A binder for this site on the DUF5348 domain-containing protein from Exiguobacterium had to cover a chemically mixed surface, spread over helices, strands and loops. Nonpolar side chains there lie among charged and polar ones, and burying a polar group usually costs energy unless a partner replaces the water it loses.

Target sequence: MLPSTSKNALQSLTELSKELERSLKQIGYEKGTDTFDEVNFPEYTDPRDSEFVQSRLIQVLQTLDTISEDIMYLNQPVRTKGYLIKQKNGRFSLNDIELRSGMLVEILDDDFEWRLTRIEYGGDYASPFSHYYAVALGKNIALDSRECRIRV

The starting design was a 70-residue minibinder: KVSLKELYRRQDAIRYELYDRFERYLDEGYSESEAEERTKEYILRKFPDITRFEAKIMLQFFLFWYRRFN

A model of the two together, with the target as the first chain:
Amino acid sequence: MLPSTSKNALQSLTELSKELERSLKQIGYEKGTDTFDEVNFPEYTDPRDSEFVQSRLIQVLQTLDTISEDIMYLNQPVRTKGYLIKQKNGRFSLNDIELRSGMLVEILDDDFEWRLTRIEYGGDYASPFSHYYAVALGKNIALDSRECRIRV
Amino acid sequence: KVSLKELYRRQDAIRYELYDRFERYLDEGYSESEAEERTKEYILRKFPDITRFEAKIMLQFFLFWYRRFN
Repeated sequence: MLPSTSKNALQSLTELSKELERSLKQIGYEKGTDTFDEVNFPEYTDPRDSEFVQSRLIQVLQTLDTISEDIMYLNQPVRTKGYLIKQKNGRFSLNDIELRSGMLVEILDDDFEWRLTRIEYGGDYASPFSHYYAVALGKNIALDSRECRIRV
Repeated sequence: KVSLKELYRRQDAIRYELYDRFERYLDEGYSESEAEERTKEYILRKFPDITRFEAKIMLQFFLFWYRRFN
């Protein structure tokens, strides 16, 4: 008997994601979010149509790139899990790993569901205070001692 | 004309400022559509060298990031 031919959704989407990455490269879109300048956007007689289609295609390309990133991310095992500890410099650490801007983390929310997010610095000129916060949870949700995990 | 790469870079550089402004508009009771328009107006004032279309693209870059993690 052949091995099971039934693939779960992650397996099937992983194969699709590889095809998607090849197509994006052929269109002139480099993986990484900031290289639309090589994309050959269609031009129409009415420049308003050209602008409309370009705007919509940029959004489509961003969405497709995010799908590829999400699939790759879900294929990575949980590397470590623990509780966030606020350091003296105001940044958070997880098991002695300092969490830097741009690192993807999973944080357990108040409904005890894992949330994919990043920890960012919330300082700006209009805020009465500045602090590190989880983007998905919002600036007002305390992170100290909150359960967290990373995959990379 | 400002390249798409530069528009993205500019939006990314002021991302916290855009986030705080957008959140403040929503807290003040503006609809999402009104908050988006006001944020675009701010982008246009901050970067006098860009067109209305380029400001729309910067707003699109910001909103895509905002909605992914909100």

All structures and binding outcomes here were computed, and none was measured. Each set of changes was made to the binder, on the best design so far.

## Trial 1

L4F+Y16F+Y19R altered the binder's first helix. The starting design had no reliable pose, so the old residues had no assignable contacts. In a word, predicted binding was better, and the changes were kept.

F4 packed against target F36, D37 and I58, with a backbone hydrogen bond to D37, while F16 and R19 made no stable contact. The larger ring may have anchored the helix, though it was not tested alone.

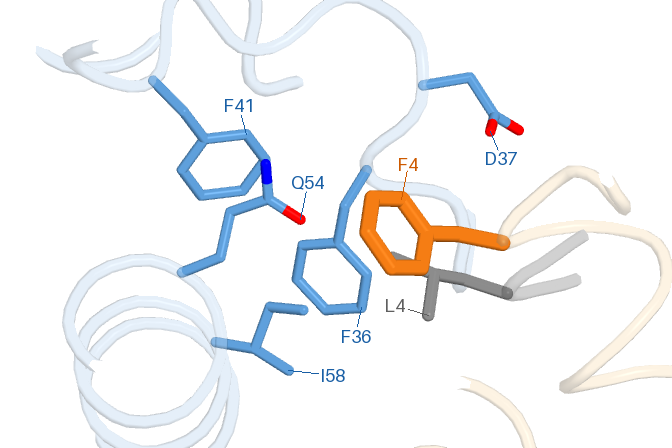
L4F beside target F36, D37 and I58, with the old side chain gray, the new one orange and the target's residues blue. Dashes in these pictures mark polar contacts in a single prediction; the discussion ignores those that don't recur across predictions.

## Trial 2

F64N+R68M+F69N changed the other end. F64 had rested on target Q62 and T63, R68 on T66 with salt bridges to E69 and D70, and F69 on R118, with a backbone hydrogen bond. Next to the best design so far, the variant was predicted to bind worse.

It had no dependable pose. Losing both rings and the charge facing the acidic pair probably left this end little to hold with.

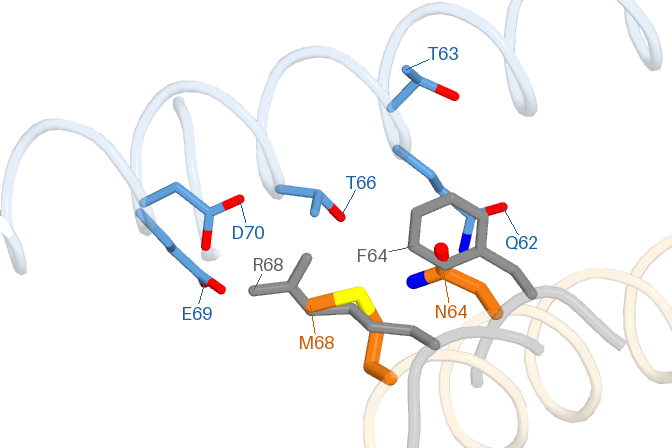
R68M and F64N near target Q62, T63, T66, E69 and D70.

## Trial 3

F4Y+N70R added a hydroxyl to the ring lying on target F36, D37 and I58, and replaced a terminal residue with no lasting contact. Introducing them gave a large improvement in predicted binding, and both were carried forward.

Y4 also reached target F41 and hydrogen-bonded to Q54. R70 formed a salt bridge with target E120 and packed on V135, despite the like charge of R118 nearby. Binder R19 now engaged target E120 and the Y121 backbone, and binder E23 paired with target K139. This charge network may explain much of the gain.

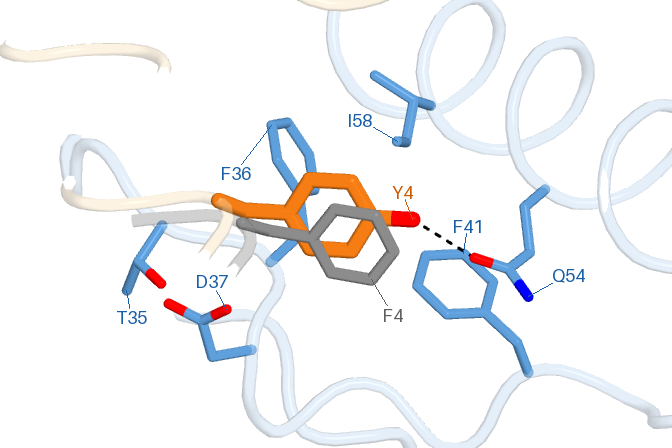
F4Y among target F36, D37, F41, Q54 and I58.

## Trial 4

In Q60I+R68I+R70S, Q60 had hydrogen-bonded to the target's S55 backbone and touched Q59. R68 had contacted target T66, D70 and R118, and R70 had paired with E120. Predicted binding strength was far lower than for the best design so far.

No reliable pose emerged. The new side chains could not form salt bridges, and isoleucine could not replace glutamine's hydrogen bonding, so any of these changes could have contributed.

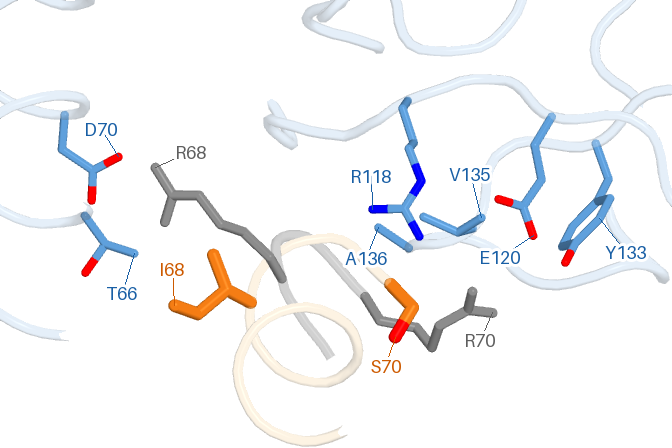
R70S and R68I laid onto the earlier pose, near target T66, D70, R118 and E120.

## Trial 5

S3T+F53Y+Q60R+F69Q replaced residues that had, respectively, grazed target D37, packed on E51, bonded to the S55 backbone, and lain against L104, L116 and T117. With these introduced, predicted affinity fell sharply.

The binder's placement became uncertain. A polar glutamine facing the target's leucines was a plausible cause, though the other changes could not be excluded.

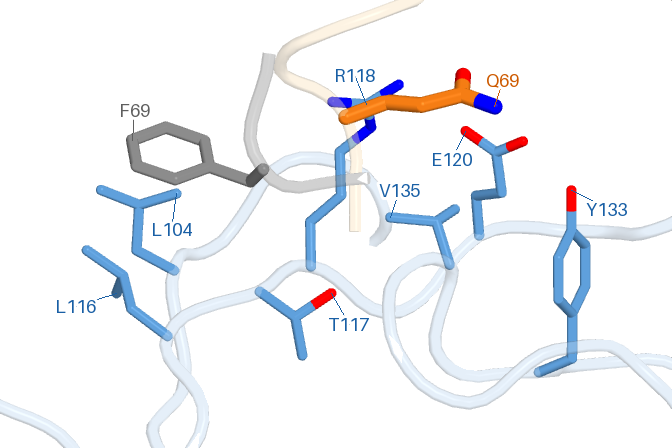
F69Q laid onto the earlier pose, by target L104, L116 and T117.

## Trial 6

S3N+Y8P+R24N+F69I came next. S3 had brushed target D37, Y8 had packed on D34, R24 had hydrogen-bonded to Y125, and F69 had covered the leucine patch. Once these were made, the binder was expected to bind far worse.

It could not be placed with confidence. Proline lacks the backbone NH that a helix uses, so Y8P may have distorted the first helix, making this a poor test of isoleucine at 69.

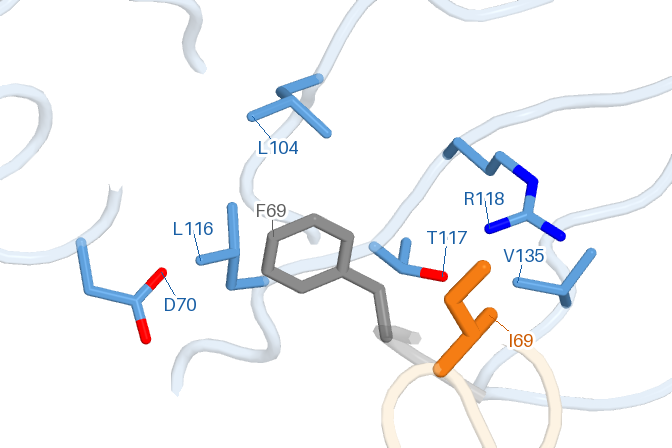
F69I laid onto the earlier pose, near target L104, L116 and T117.

## Trial 7

R19L+F69Q replaced the arginine bound to target E120 and Y121, and the ring on L104, L116 and T117. The predicted binding, in short, was far worse.

L19 found no steady partner, and Q69 only skimmed target R118. The salt bridge from binder E23 to target K139 also disappeared. Each change seemed to mismatch its surroundings, with a nonpolar group near a carboxylate and a polar one in place of a ring on leucines.

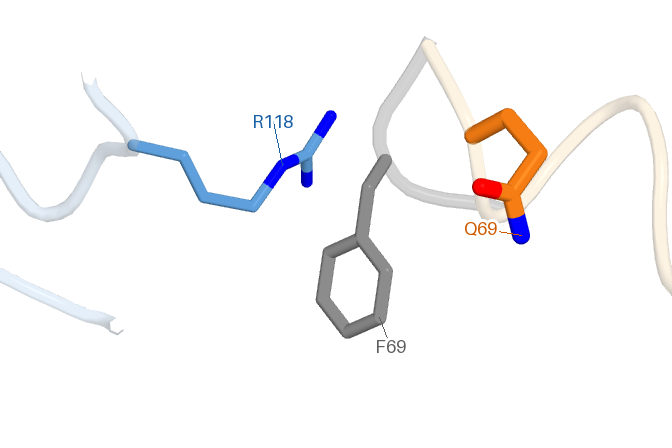
F69Q near target R118, with the old binder laid onto the new pose.

## Trial 8

D12K+R19L+F64H+F69R combined changes at those same positions with others at D12, which had no steady contact, and F64, which lay on target Q62 and T66. Against the best design so far, modelled binding was far worse.

K12 and L19 made no lasting contact, H64 kept only target Q62, and R69 left the leucines to graze R118 and its neighbours. The resemblance to trial 7 pointed toward positions 19 and 69.

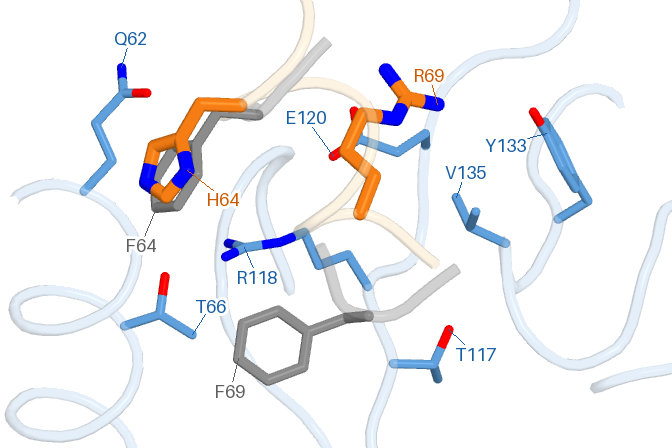
F69R and F64H near target Q62, T66, R118 and E120.

## Trial 9

Y4L+R19L+W65R replaced the ring in the patch around target F36, the arginine paired with E120, and a tryptophan lying on R118. Introducing them brought a steep decline in predicted binding.

L4 retained target F36, F41 and I58 but lost the Q54 hydrogen bond, and L19 barely reached Y133. R65 paired with target E120 but sat close to positive R118, while binder R70 lost its own bridge to E120. The new arginine apparently did not make up for the pairings lost.

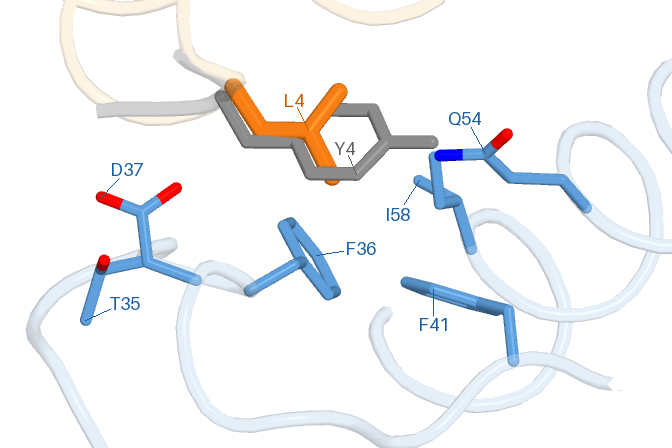
Y4L among target F36, D37, F41, Q54 and I58.

## Trial 10

K1Y+I57V changed a terminal residue with no stable contact and shortened one that touched target S55. Binding strength was predicted to be lower than for the best design so far.

Y1 found no partner, and V57 packed on target I58 instead. Binder Q60 gained a hydrogen bond to target S55, while binder K5 lost touch with T35. These small shifts did not clearly explain the decline.

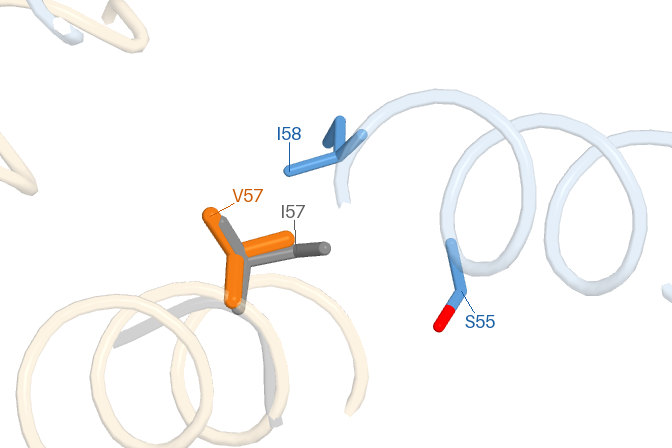
I57V beside target S55 and I58.

## Trial 11

In K5Q+F69L, K5 had touched target T35 and made a backbone hydrogen bond to D37, and F69 had packed on L104, L116 and T117. With these introduced, predicted affinity held about steady, and the changes were not kept.

Q5 preserved the lysine's contacts, as suits a bond made through the backbone. L69 lost target L104 but held L116 and T117, suggesting that a nonpolar side chain could serve here without being aromatic.

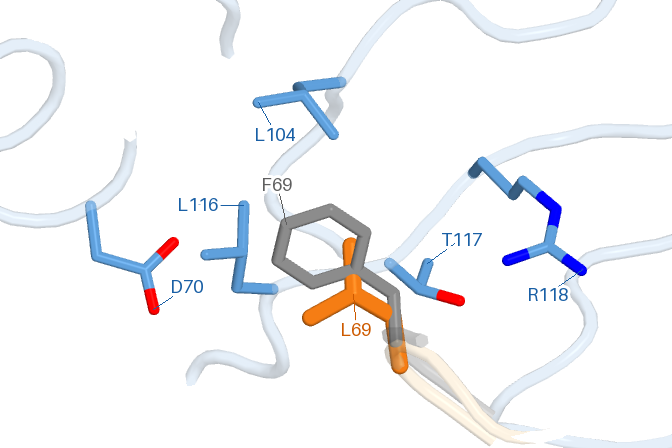
F69L against target L104, L116 and T117.

## Trial 12

E23N+W65F+R68A altered the partner of target K139, the tryptophan on R118, and the arginine bridging to D70. With them, the binder was expected to bind far worse.

No convincing pose remained. Asparagine and alanine could not sustain the salt bridges, and a smaller ring may have covered target R118 less well.

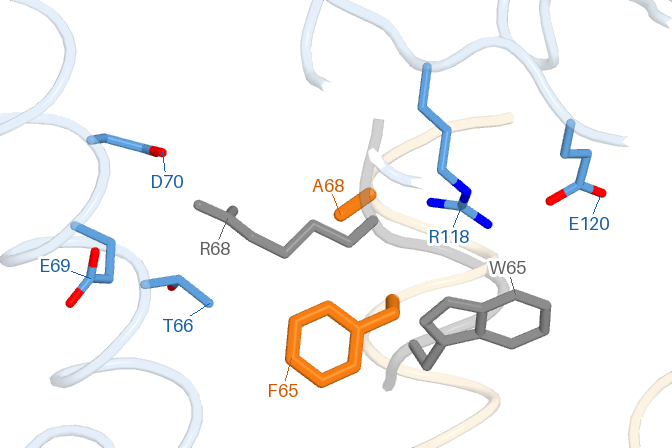
R68A and W65F laid onto the earlier pose, near target T66, D70 and R118.

## Trial 13

F61H+F64L+W65F changed neighbouring rings in the third helix, which had rested on target F36, on Q62 and T66, and on R118, respectively. Summed up briefly, predicted binding was far worse.

The variant had no trustworthy pose. Histidine may have been too polar beside target F36, though W65F, shared with trial 12, was also a suspect.

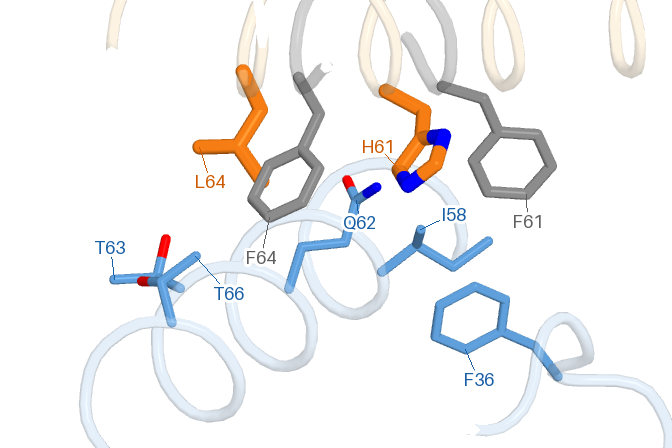
F61H and F64L laid onto the earlier pose, by target F36, Q62 and T66.

## Trial 14

Y4D+D20G+F53A replaced residues packed on the target's F36 patch, Y125 and E51, respectively. Next to the best design so far, the variant was predicted to bind far worse.

Its pose was unresolved. Aspartate would put a negative charge among nonpolar groups and beside target D37, while glycine could weaken the helix and alanine offered little packing surface.

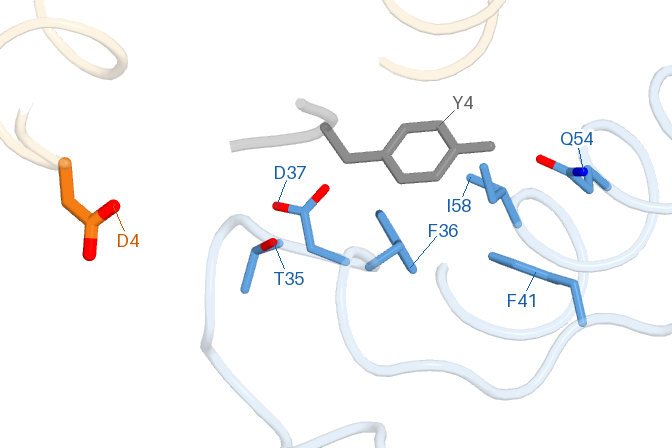
Y4D laid onto the earlier pose, among target F36, D37, F41 and I58.

## Trial 15

In Y8R+R68I+F69L, Y8 had lain on target D34, R68 had contacted T66, D70 and R118, and F69 had occupied the leucine patch. Introducing them gave a large drop in predicted binding.

R8 gained a salt bridge to target D34, and L69 held L116 and T117. I68 kept only the backbone bond to R118, and binder R19 lost its bridge to target E120. Since F69L was tolerated in trial 11, R68I seemed the likeliest cause, though Y8R was not ruled out.

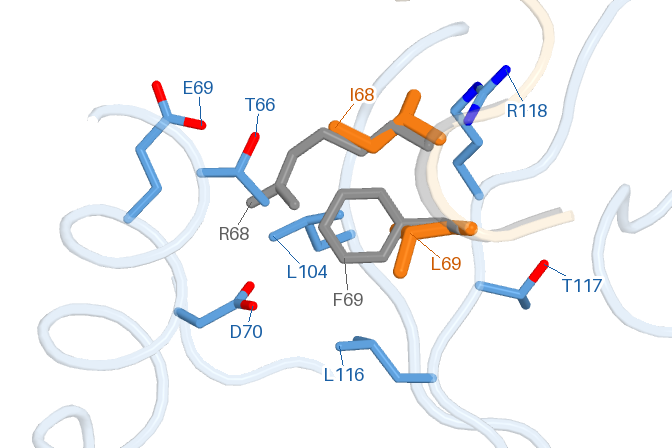
F69L and R68I near target T66, D70, L116 and R118.

## Trial 16

Y4F+I14N+K56L+F64H removed the hydroxyl bonded to target Q54 and replaced I14, which had no steady contact, K56, which grazed target S55, and F64, which lay on Q62 and T66. Predicted binding strength was higher than for the best design so far, and the changes were kept.

F4 still filled its patch, so the hydroxyl appeared dispensable. N14 and L56 added no contacts, while H64 packed on target Q62 and hydrogen-bonded to T66. A polar ring may suit these polar neighbours, although H64 lacked that bond in trial 8 and was never tested alone.

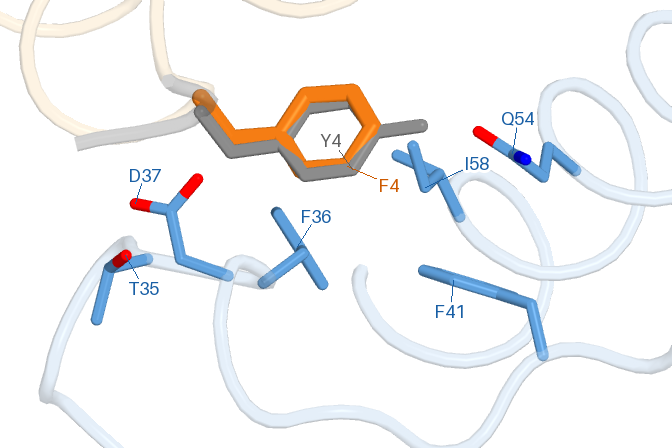
Y4F among target F36, D37, F41, Q54 and I58.

## What the target wants

The trial 16 design was the best overall, with a confidently modelled interface and far better predicted binding than the start: KVSFKELYRRQDANRFELRDRFERYLDEGYSESEAEERTKEYILRKFPDITRFEALIMLQFFLHWYRRFR

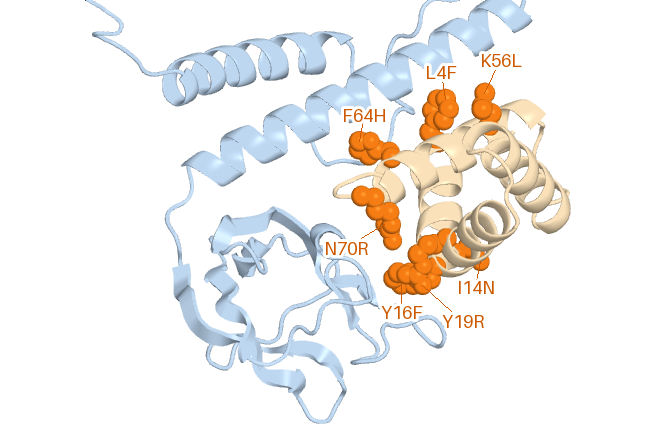
The final complex, with the target pale blue, the binder pale orange and side chains that differ from the start as orange spheres.

The predictions favored nonpolar anchors at both ends of the binder: an aromatic ring at 4 against target F36, F41 and I58, and phenylalanine or leucine at 69 against L116 and T117. Along the third helix, the best design kept F53 on target E51, I57 on S55 and I58, F61 on F36 and W65 on R118, with Q60 and H64 hydrogen-bonding to S55 and T66.

They also favored complementary charges: arginines at 19 and 70 for target E120, arginine at 68 for E69 and D70, and glutamate at 23 for K139. Changes were always made in groups, so each preference remains an inference. The predictions argued against removing those charges, replacing W65, putting polar or charged side chains at either anchor, and placing proline or glycine in the first helix.